# Designing a nanobody against a ChrR-like cupin domain

The target is a ChrR-like cupin domain-containing protein from Alcaligenaceae.

Target sequence: MEENTMGHGIAGGTGLAARNEAPELIRALDRDDERCWVPLAPGAWFYPMAFDVRNGVWHSVFRVAPGAQLPTHYHLGRVVGCTLRGRWHYRERDWEHRPGSYLLEVPGDSHTFEVIGEETVELFTVNEGGFLLLDERGDVTGITDVLLRLEQARAHYERVGLGRAAIDSLIR

Starting nanobody, numbered sequentially rather than by an antibody scheme: EVQLVESGGGLVQAGGSLRLSCAASGSTFNRFERGWYRQAPGKQRVVVASISFLIPGMYSNSVKGRFTISRDNAKNTVYLQMNSLKPEDTAVYYCWLLGSNGRNYWGQGTQVTVSS

In silico complex, binder last:
């Protein structure tokens, strides 16, 4: 007698494949744990959230202090973001971002991040593809993509004692 | 509340050196980002160097190789050693701390003047 275990008594009305091969990713923003913030430049960091290496996408919170001097960059892919704290703009644009501002950027534009006022900015982003770093002549001096961000996070977490495994758990 | 006290500014000839000090009072010294900013006349205050928990100093391109940031945790003090000074380094230098509450704290500023 096996019918009550094999399919009659389940919530089998779904009809959907039940198997999710990849686990959910749930990660808190522990903004006060300074070890979690990966430095990029004086006054600039990122807090890694996810590394979607198969699609070339990374998710992070970008943190920028007032007066940080960030290079001009050229996006190769789309950026989706939401400002969590502080006020900022691209130097090349009139629009100001503040907490709650939604950002959707298309590829093929150059811009330079700048903090407005005296409050540190925190901006959640989903970066697709990557971007080129430019010097003042417009020549490419570097590239940032999911693989560079992943290696930066791995190296930092190892250095500060959080361990590489904490970063590798964010790979999808 | 965090308080920052700077010292060590002054007048120096080009090519010379100065060492700035910044003592912090209050808890959380080993948990905060620390650094130095400068503000030249008529310009915005900009970061020149920073140091964080267990991370070596990071520098703006304009001072890299000439300035060194360091910390003494026992004294709650951060230092900026400035070598090979240029007239372009003339500015008010501010000690900086990013607190756990997300606020930026600034010292009173110390004048550095580099004569040619």
């Amino acid at each position: 007698m096996e019918e009550n275990t094999m399919g009659h008594g389940i919530a089998g009305g779904t009809g959907l494949a039940a198997r999710n091969e990849a686990p959910e990713l749930i990660r808190a923003l522990d903004r006060d744990d300074e070890r979690c913030w990966v430095p990029l430049a004086p006054g600039a960091w990122f807090y890694p959230m996810a590394f979607d290496v198969r699609n070339g996408v990374w998710h992070s919170v970008f943190r920028v202090a007032p007066g940080a001097q960030l290079p001009t960059h050229y996006h190769l892919g789309r950026v989706v973001g939401c400002t969590l704290r502080g006020r900022w703009h691209y130097r090349e644009r009139d629009w100001e971002h503040r907490p709650g501002s939604y950002l959707l950027e298309v590829p093929g534009d150059s811009h330079t991040f700048e903090v407005i006022g005296e409050e540190t900015v925190e901006l959640f982003t989903v970066n697709e593809g990557g971007f080129l770093l430019l010097d003042e002549r417009g020549d490419v001096t570097g590239i940032t993509d999911v693989l560079l961000r992943l290696e930066q996070a791995r190296a930092h977490y190892e250095r500060v004692g959080l361990g590489r495994a904490a970063i590798d758990s964010l790979i999808r | 509340e965090v308080q920052l006290v700077e010292s060590g500014g002054g007048l120096v000839q080009a090519g010379g050196s100065l060492r700035l000090s910044c003592a912090a009072s209050g808890s959380t010294f080993n948990r905060f980002e620390r650094g130095w900013y400068r503000q030249a006349p008529g310009k915005q205050r900009v970061v020149v160097a920073s140091i964080s928990f267990l991370i070596p100093g990071m520098y703006s391109n304009s001072v890299k190789g000439r300035f060194t940031i360091s910390r003494d945790n026992a004294k709650n003090t951060v230092y900026l050693q400035m070598n090979s000074l240029k007239p372009e380094d003339t500015a008010v230098y501010y000690c900086w701390l990013l607190g756990s509450n997300g606020r930026n704290y600034w010292g009173q500023g110390t004048q550095v003047t580099v004569s040619s």

All structures and changes in binding described here are computed predictions, not measurements.

## M58V

The binder's M58, in CDR2, lies against the target's P39, L40, A41 and P42. Does M58V impair binding?

Yes, predicted binding is impaired, and the starting design stays. The candidate has no reliable binding arrangement, so its contacts are unknown. Valine is nonpolar like methionine, but its short, branched shape may fit this stretch poorly.

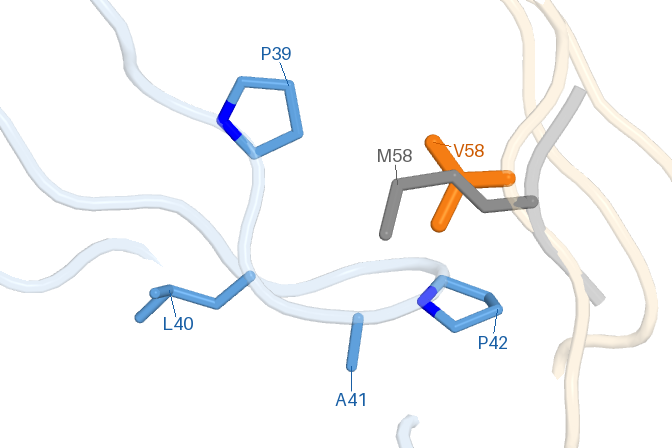
M58V beside the target's P39, L40, A41 and P42, with the old side chain gray, the new one orange and target residues blue. In every panel, a dashed line is a polar contact in that particular model; the description keeps to bonds found in a majority of the models.

## M58Q

Glutamine places a polar side chain of about methionine's length where the binder's M58 meets the target's P39 to P42. Is there any binding benefit from M58Q?

None. It is a large predicted liability and is dropped. The binder cannot be placed on the target with any certainty. Length alone seems insufficient, probably because an amide gives up water for little return on this nonpolar surface.

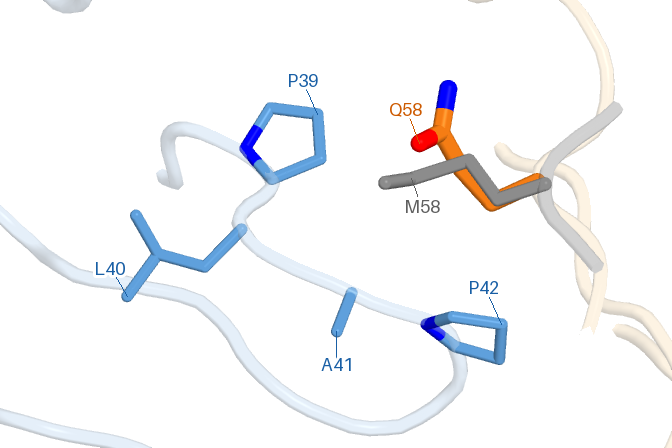
M58Q with the target's P39, L40, A41 and P42.

## I55W

The binder's I55, in CDR2, rests on the target's P39, H156 and R159. Is I55W harmful or helpful to the complex?

Harmful, by prediction, so isoleucine stays. No dependable model of the complex emerges. Tryptophan's double ring may be too bulky for the space between the target's P39 and the helix bearing H156 and R159.

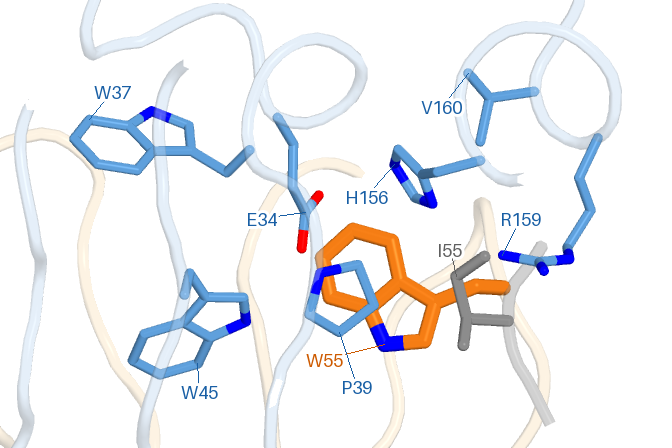
I55W among target residues including P39, H156, R159 and V160.

## G99K

The binder's G99, in CDR3, has no lasting contact with the target. Does G99K leave the target bound more firmly than the best design so far does?

Yes, it is predicted to bind more firmly, and G99K is carried forward. The lysine makes no lasting contact either, but the binder's W96 now touches the target's A65, and the backbone of the binder's G102 hydrogen-bonds to the target's T120. Replacing a flexible glycine may help indirectly by settling the loop.

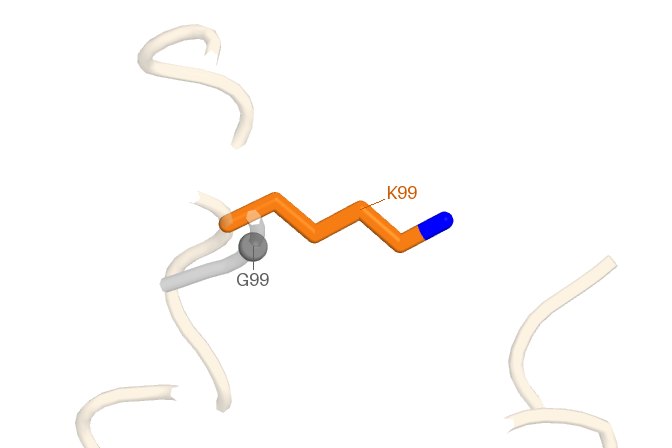
G99K, with no target residue near enough to draw.

## M58A

In the G99K design, the binder's M58 touches the target's P39, A41 and P42. Does cutting it back to a methyl group with M58A gain or lose affinity?

It loses a great deal of predicted affinity, and methionine stays. The candidate's position on the target is uncertain. Alanine is probably too small to cover the surface that methionine spans.

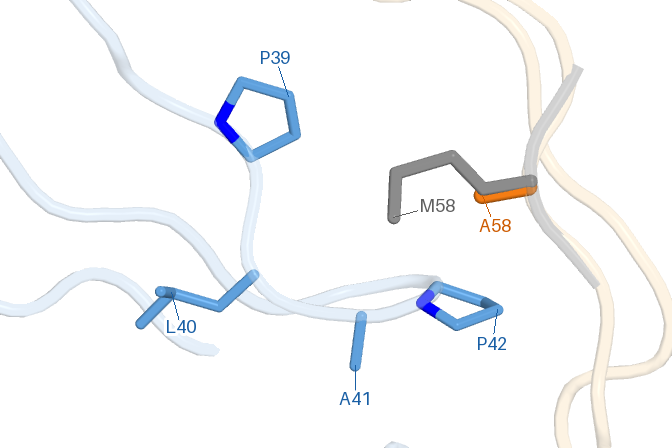
M58A laid onto the earlier design's pose, with the target's P39 to P42.

## S100Y

The binder's S100, in CDR3, sits against the target's D32 and hydrogen-bonds to it. Does S100Y strengthen or weaken the complex?

It greatly weakens the modelled complex and is discarded. Tyrosine still touches the target's D32, but the hydrogen bond disappears, as does a contact between the binder's L54 and the target's R35. Both side chains carry a hydroxyl, yet tyrosine likely holds it too far out to replace serine's.

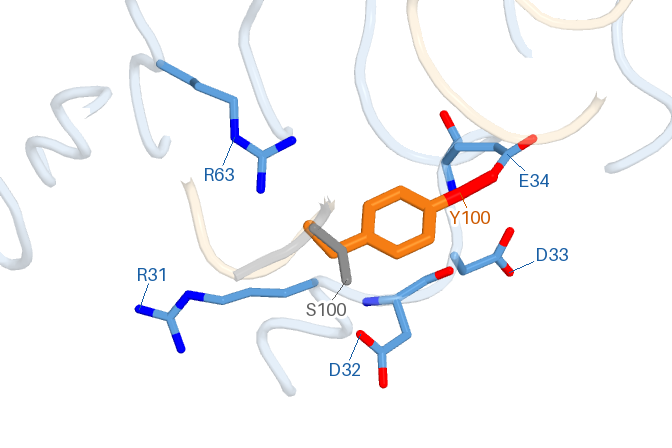
S100Y with the target's R31, D32, D33, E34 and R63.

## Y59R

The binder's Y59, in CDR2, only grazes the target's P42. Does Y59R impair binding?

Yes, predicted binding is severely impaired, and tyrosine stays. There is no trustworthy arrangement to inspect, and so slight an original contact does not explain the loss. The ring may instead support the binder's own structure around CDR2.

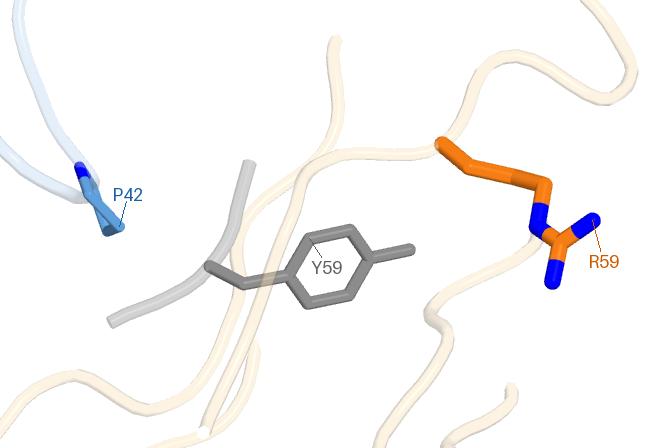
Y59R laid onto the earlier design's pose, with the target's P42.

## F53R

The binder's F53, in CDR2, makes no consistent contact with the target. Is there any binding benefit from F53R?

Yes, a predicted benefit, and the best design so far becomes F53R/G99K. The arginine forms a salt bridge with the target's E34. The gain plausibly comes from trading an unengaged ring for a long, positive side chain that reaches a nearby carboxylate.

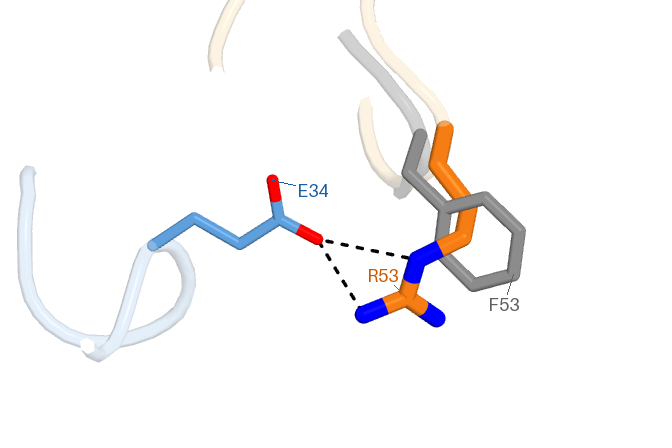
F53R with the target's E34.

## R53Y/M58I

The binder's R53 pairs with the target's E34, while its M58 covers the target's P39, A41 and P42. Is R53Y/M58I harmful or helpful to the complex?

Very harmful in the prediction, so neither change is kept. Tyrosine leans on the target's R35 in place of the salt bridge, and isoleucine retains methionine's partners. The binder's L54 loses contact with the target's E34, and its S100 loses a backbone hydrogen bond to the target's R63. The missing charge, the branched side chain at 58, or both could be responsible.

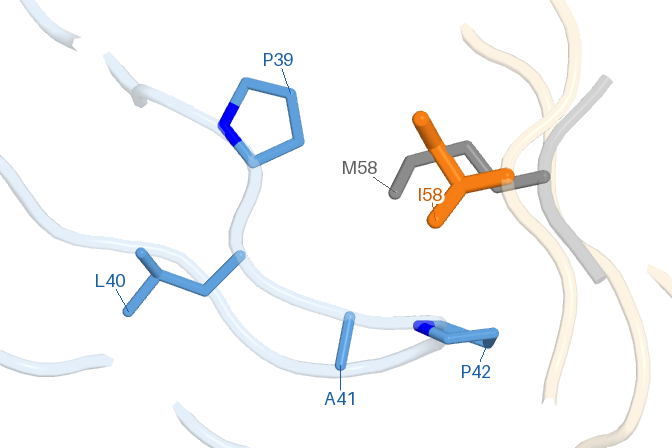
M58I with the target's P39, L40, A41 and P42.

## S100Y/G102Y

In the binder's CDR3, S100 touches the target's D32, and the backbones of S100 and G102 hydrogen-bond to the target's R63 and T120, respectively. Would S100Y/G102Y hold the target more firmly than the best design so far?

No, much less firmly, by prediction, and the pair is dropped. No clear binding geometry emerges. Two large rings may crowd a loop that approaches the target with its backbone. S100Y is already unfavorable alone in an earlier design, so the effect of G102Y is unresolved.

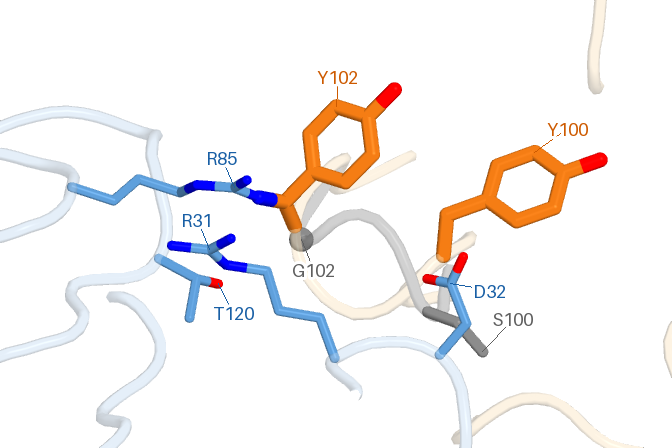
S100Y/G102Y with the target's R31, D32, R85 and T120.

## S52T

The binder's S52, in CDR2, has no persistent partner on the target. Does adding a methyl group with S52T gain or lose affinity?

It loses predicted affinity, and serine stays. Threonine also lacks a persistent partner, while the binder's E33 gains a hydrogen bond to the target's W45. These contacts do not account for the loss.

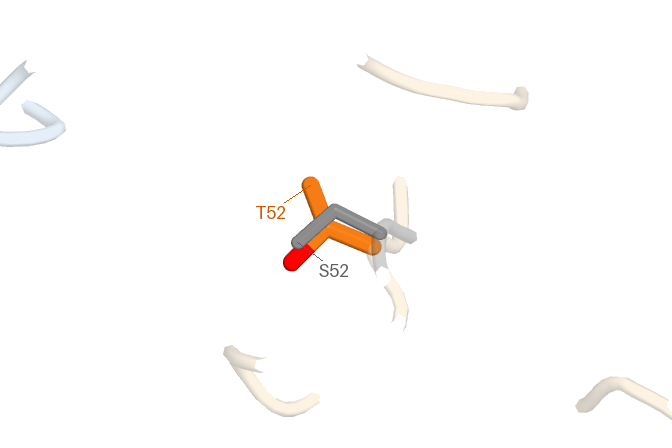
S52T, with no target residue near enough to draw.

## L54F/L98Q

The binder's L54, in CDR2, lies against the target's E34, R35 and V160, and its L98, in CDR3, meets the target's W45. Does L54F/L98Q strengthen or weaken the complex?

It strengthens the predicted complex, and both changes join F53R/G99K. Phenylalanine keeps leucine's partners. Glutamine still meets the target's W45 and adds a hydrogen bond to its T120, while the binder's W96 also gains contact with that tryptophan. Broader packing at 54 and the polar bond at 98 are both plausible contributors, but neither change is tested alone.

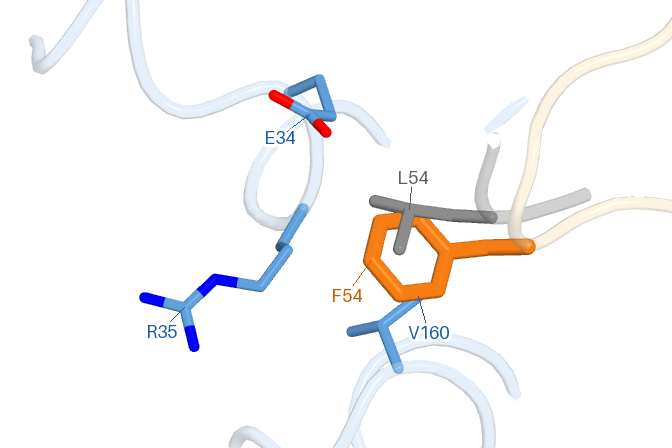
L54F with the target's E34, R35 and V160.

## Y59D

The binder's Y59 still just brushes the target's P42. Does Y59D, which introduces a short, negative side chain, impair binding?

Yes, computed binding is badly impaired, and the change is rejected. Aspartate makes the same glancing contact, so the interface offers no explanation. With both charges unfavorable here, the likelier cause is the loss of tyrosine's support within the binder.

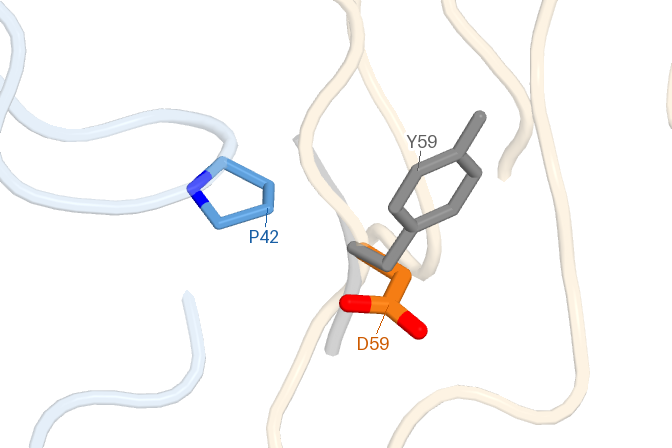
Y59D with the target's P42.

## N101S

The binder's N101, in CDR3, hydrogen-bonds through its backbone to the target's R85. Is there any binding benefit from N101S?

Neither benefit nor harm is predicted, and the best design so far keeps asparagine. Serine preserves the bond, as is reasonable for an interaction that uses the main chain rather than the side chain.

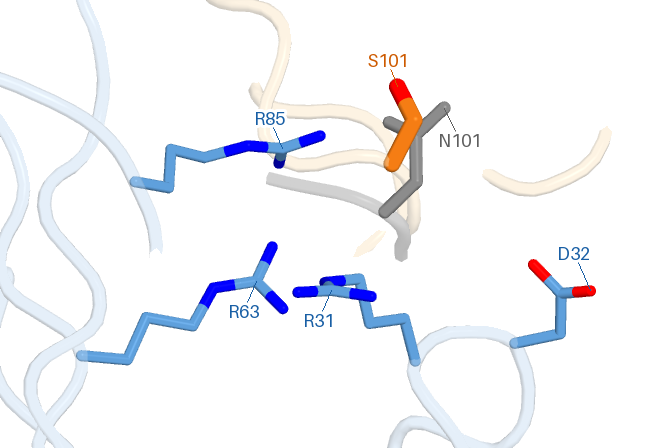
N101S with the target's R31, D32, R63 and R85.

## W96I

The binder's W96, at the start of CDR3, rests against the target's W45. Is W96I harmful or helpful to the complex?

It is predicted to be very harmful, so tryptophan stays. Isoleucine makes no sustained contact. The binder's Q98 also parts from the target's W45, and its W106 from the target's P66 and E118. Meanwhile the binder's F32 gains contacts with the target's E34, W37 and W45. This suggests that the binder shifts into a poorer fit without the broad ring.

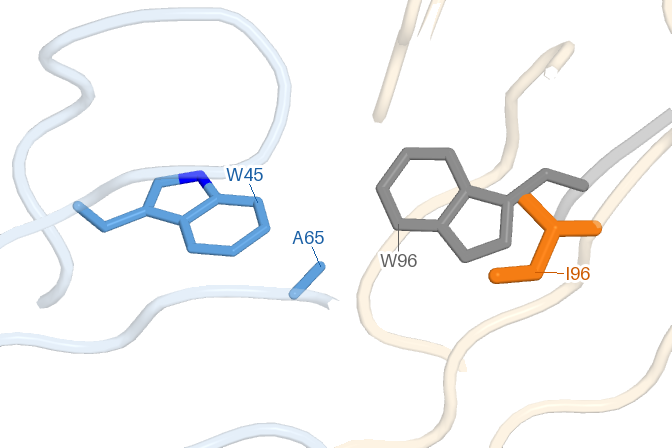
W96I with the target's W45 and A65.

## I55F/N101K

The binder's I55 touches the target's P39, H156 and R159, and its N101 backbone bonds to the target's R85. Does I55F/N101K leave the target bound more firmly than the best design so far does?

No, the expected binding is far less firm, and neither change is kept. Phenylalanine retains the target's P39 and R159 but loses H156. Lysine keeps the backbone bond and reaches the target's D32. The binder's Q98 loses the target's W45, and its S100 loses the backbone bond to the target's R63. A poorly fitting ring at 55 would agree with I55W, although the lysine may also disturb CDR3.

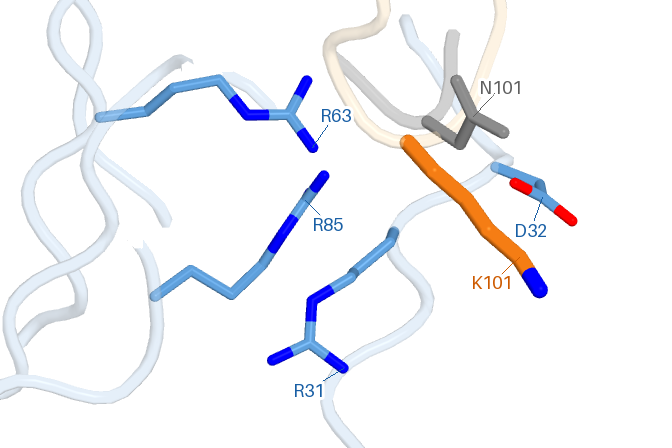
N101K with the target's R31, D32, R63 and R85.

## M58F

The binder's M58 lies across the target's P39, A41 and P42. Does placing an aromatic ring there with M58F gain or lose affinity?

It loses much of its predicted affinity, and methionine stays. Phenylalanine keeps those partners and adds the target's L40, so the contacts alone do not explain the result. A rigid ring may follow this surface less well than a flexible, unbranched chain.

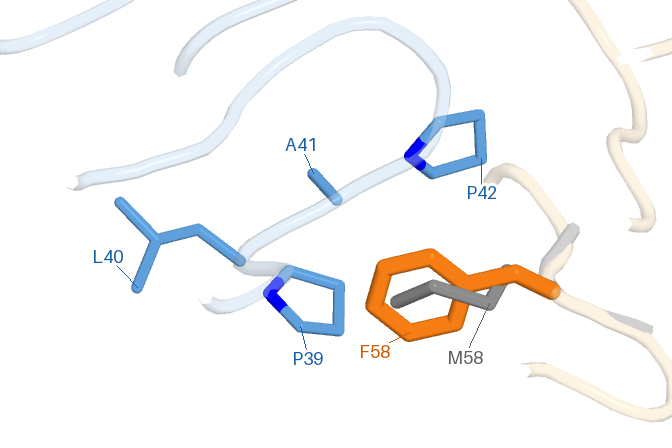
M58F with the target's P39, L40, A41 and P42.

## What this target wants from a binder

The best design overall is F53R/L54F/L98Q/G99K. It is predicted to bind far better than the start, with a confidently modelled interface.

Final sequence: EVQLVESGGGLVQAGGSLRLSCAASGSTFNRFERGWYRQAPGKQRVVVASISRFIPGMYSNSVKGRFTISRDNAKNTVYLQMNSLKPEDTAVYYCWLQKSNGRNYWGQGTQVTVSS

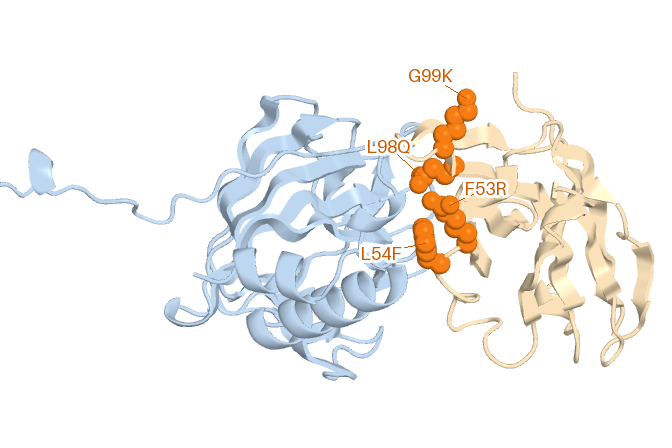
The whole final complex, with the target pale blue, the binder pale orange and the side chains of F53R/L54F/L98Q/G99K as orange spheres.

In the binder's CDR2, the predictions favor flexible, nonpolar methionine at 58 against the target's P39, A41 and P42, and compact isoleucine at 55 against the target's P39, H156 and R159. They also favor arginine at binder position 53, whose positive charge meets the target's E34.

In CDR3, they favor a broad tryptophan at 96 on the target's W45, a small serine at 100 beside the target's D32, and lysine over glycine at 99. The loop's backbone bonds to the target's R63, R85 and T120, and binder position 101 accepts asparagine or serine. Glutamine at 98, bonding to the target's T120, is favored jointly with phenylalanine at 54 against the target's E34, R35 and V160.

The binder's E33, S50 and N104 and its framework residues Y37, R45, V46, V47 and W106 complete the modelled interface, with R45 forming a salt bridge to the target's E118. Their preferences are untested.

The predictions argue against shorter, polar or aromatic replacements at binder position 58, bulky rings at 55 or 100, threonine at 52 and isoleucine at 96. They also disfavor replacing the binder's Y59 with either charge, even though it hardly meets the target.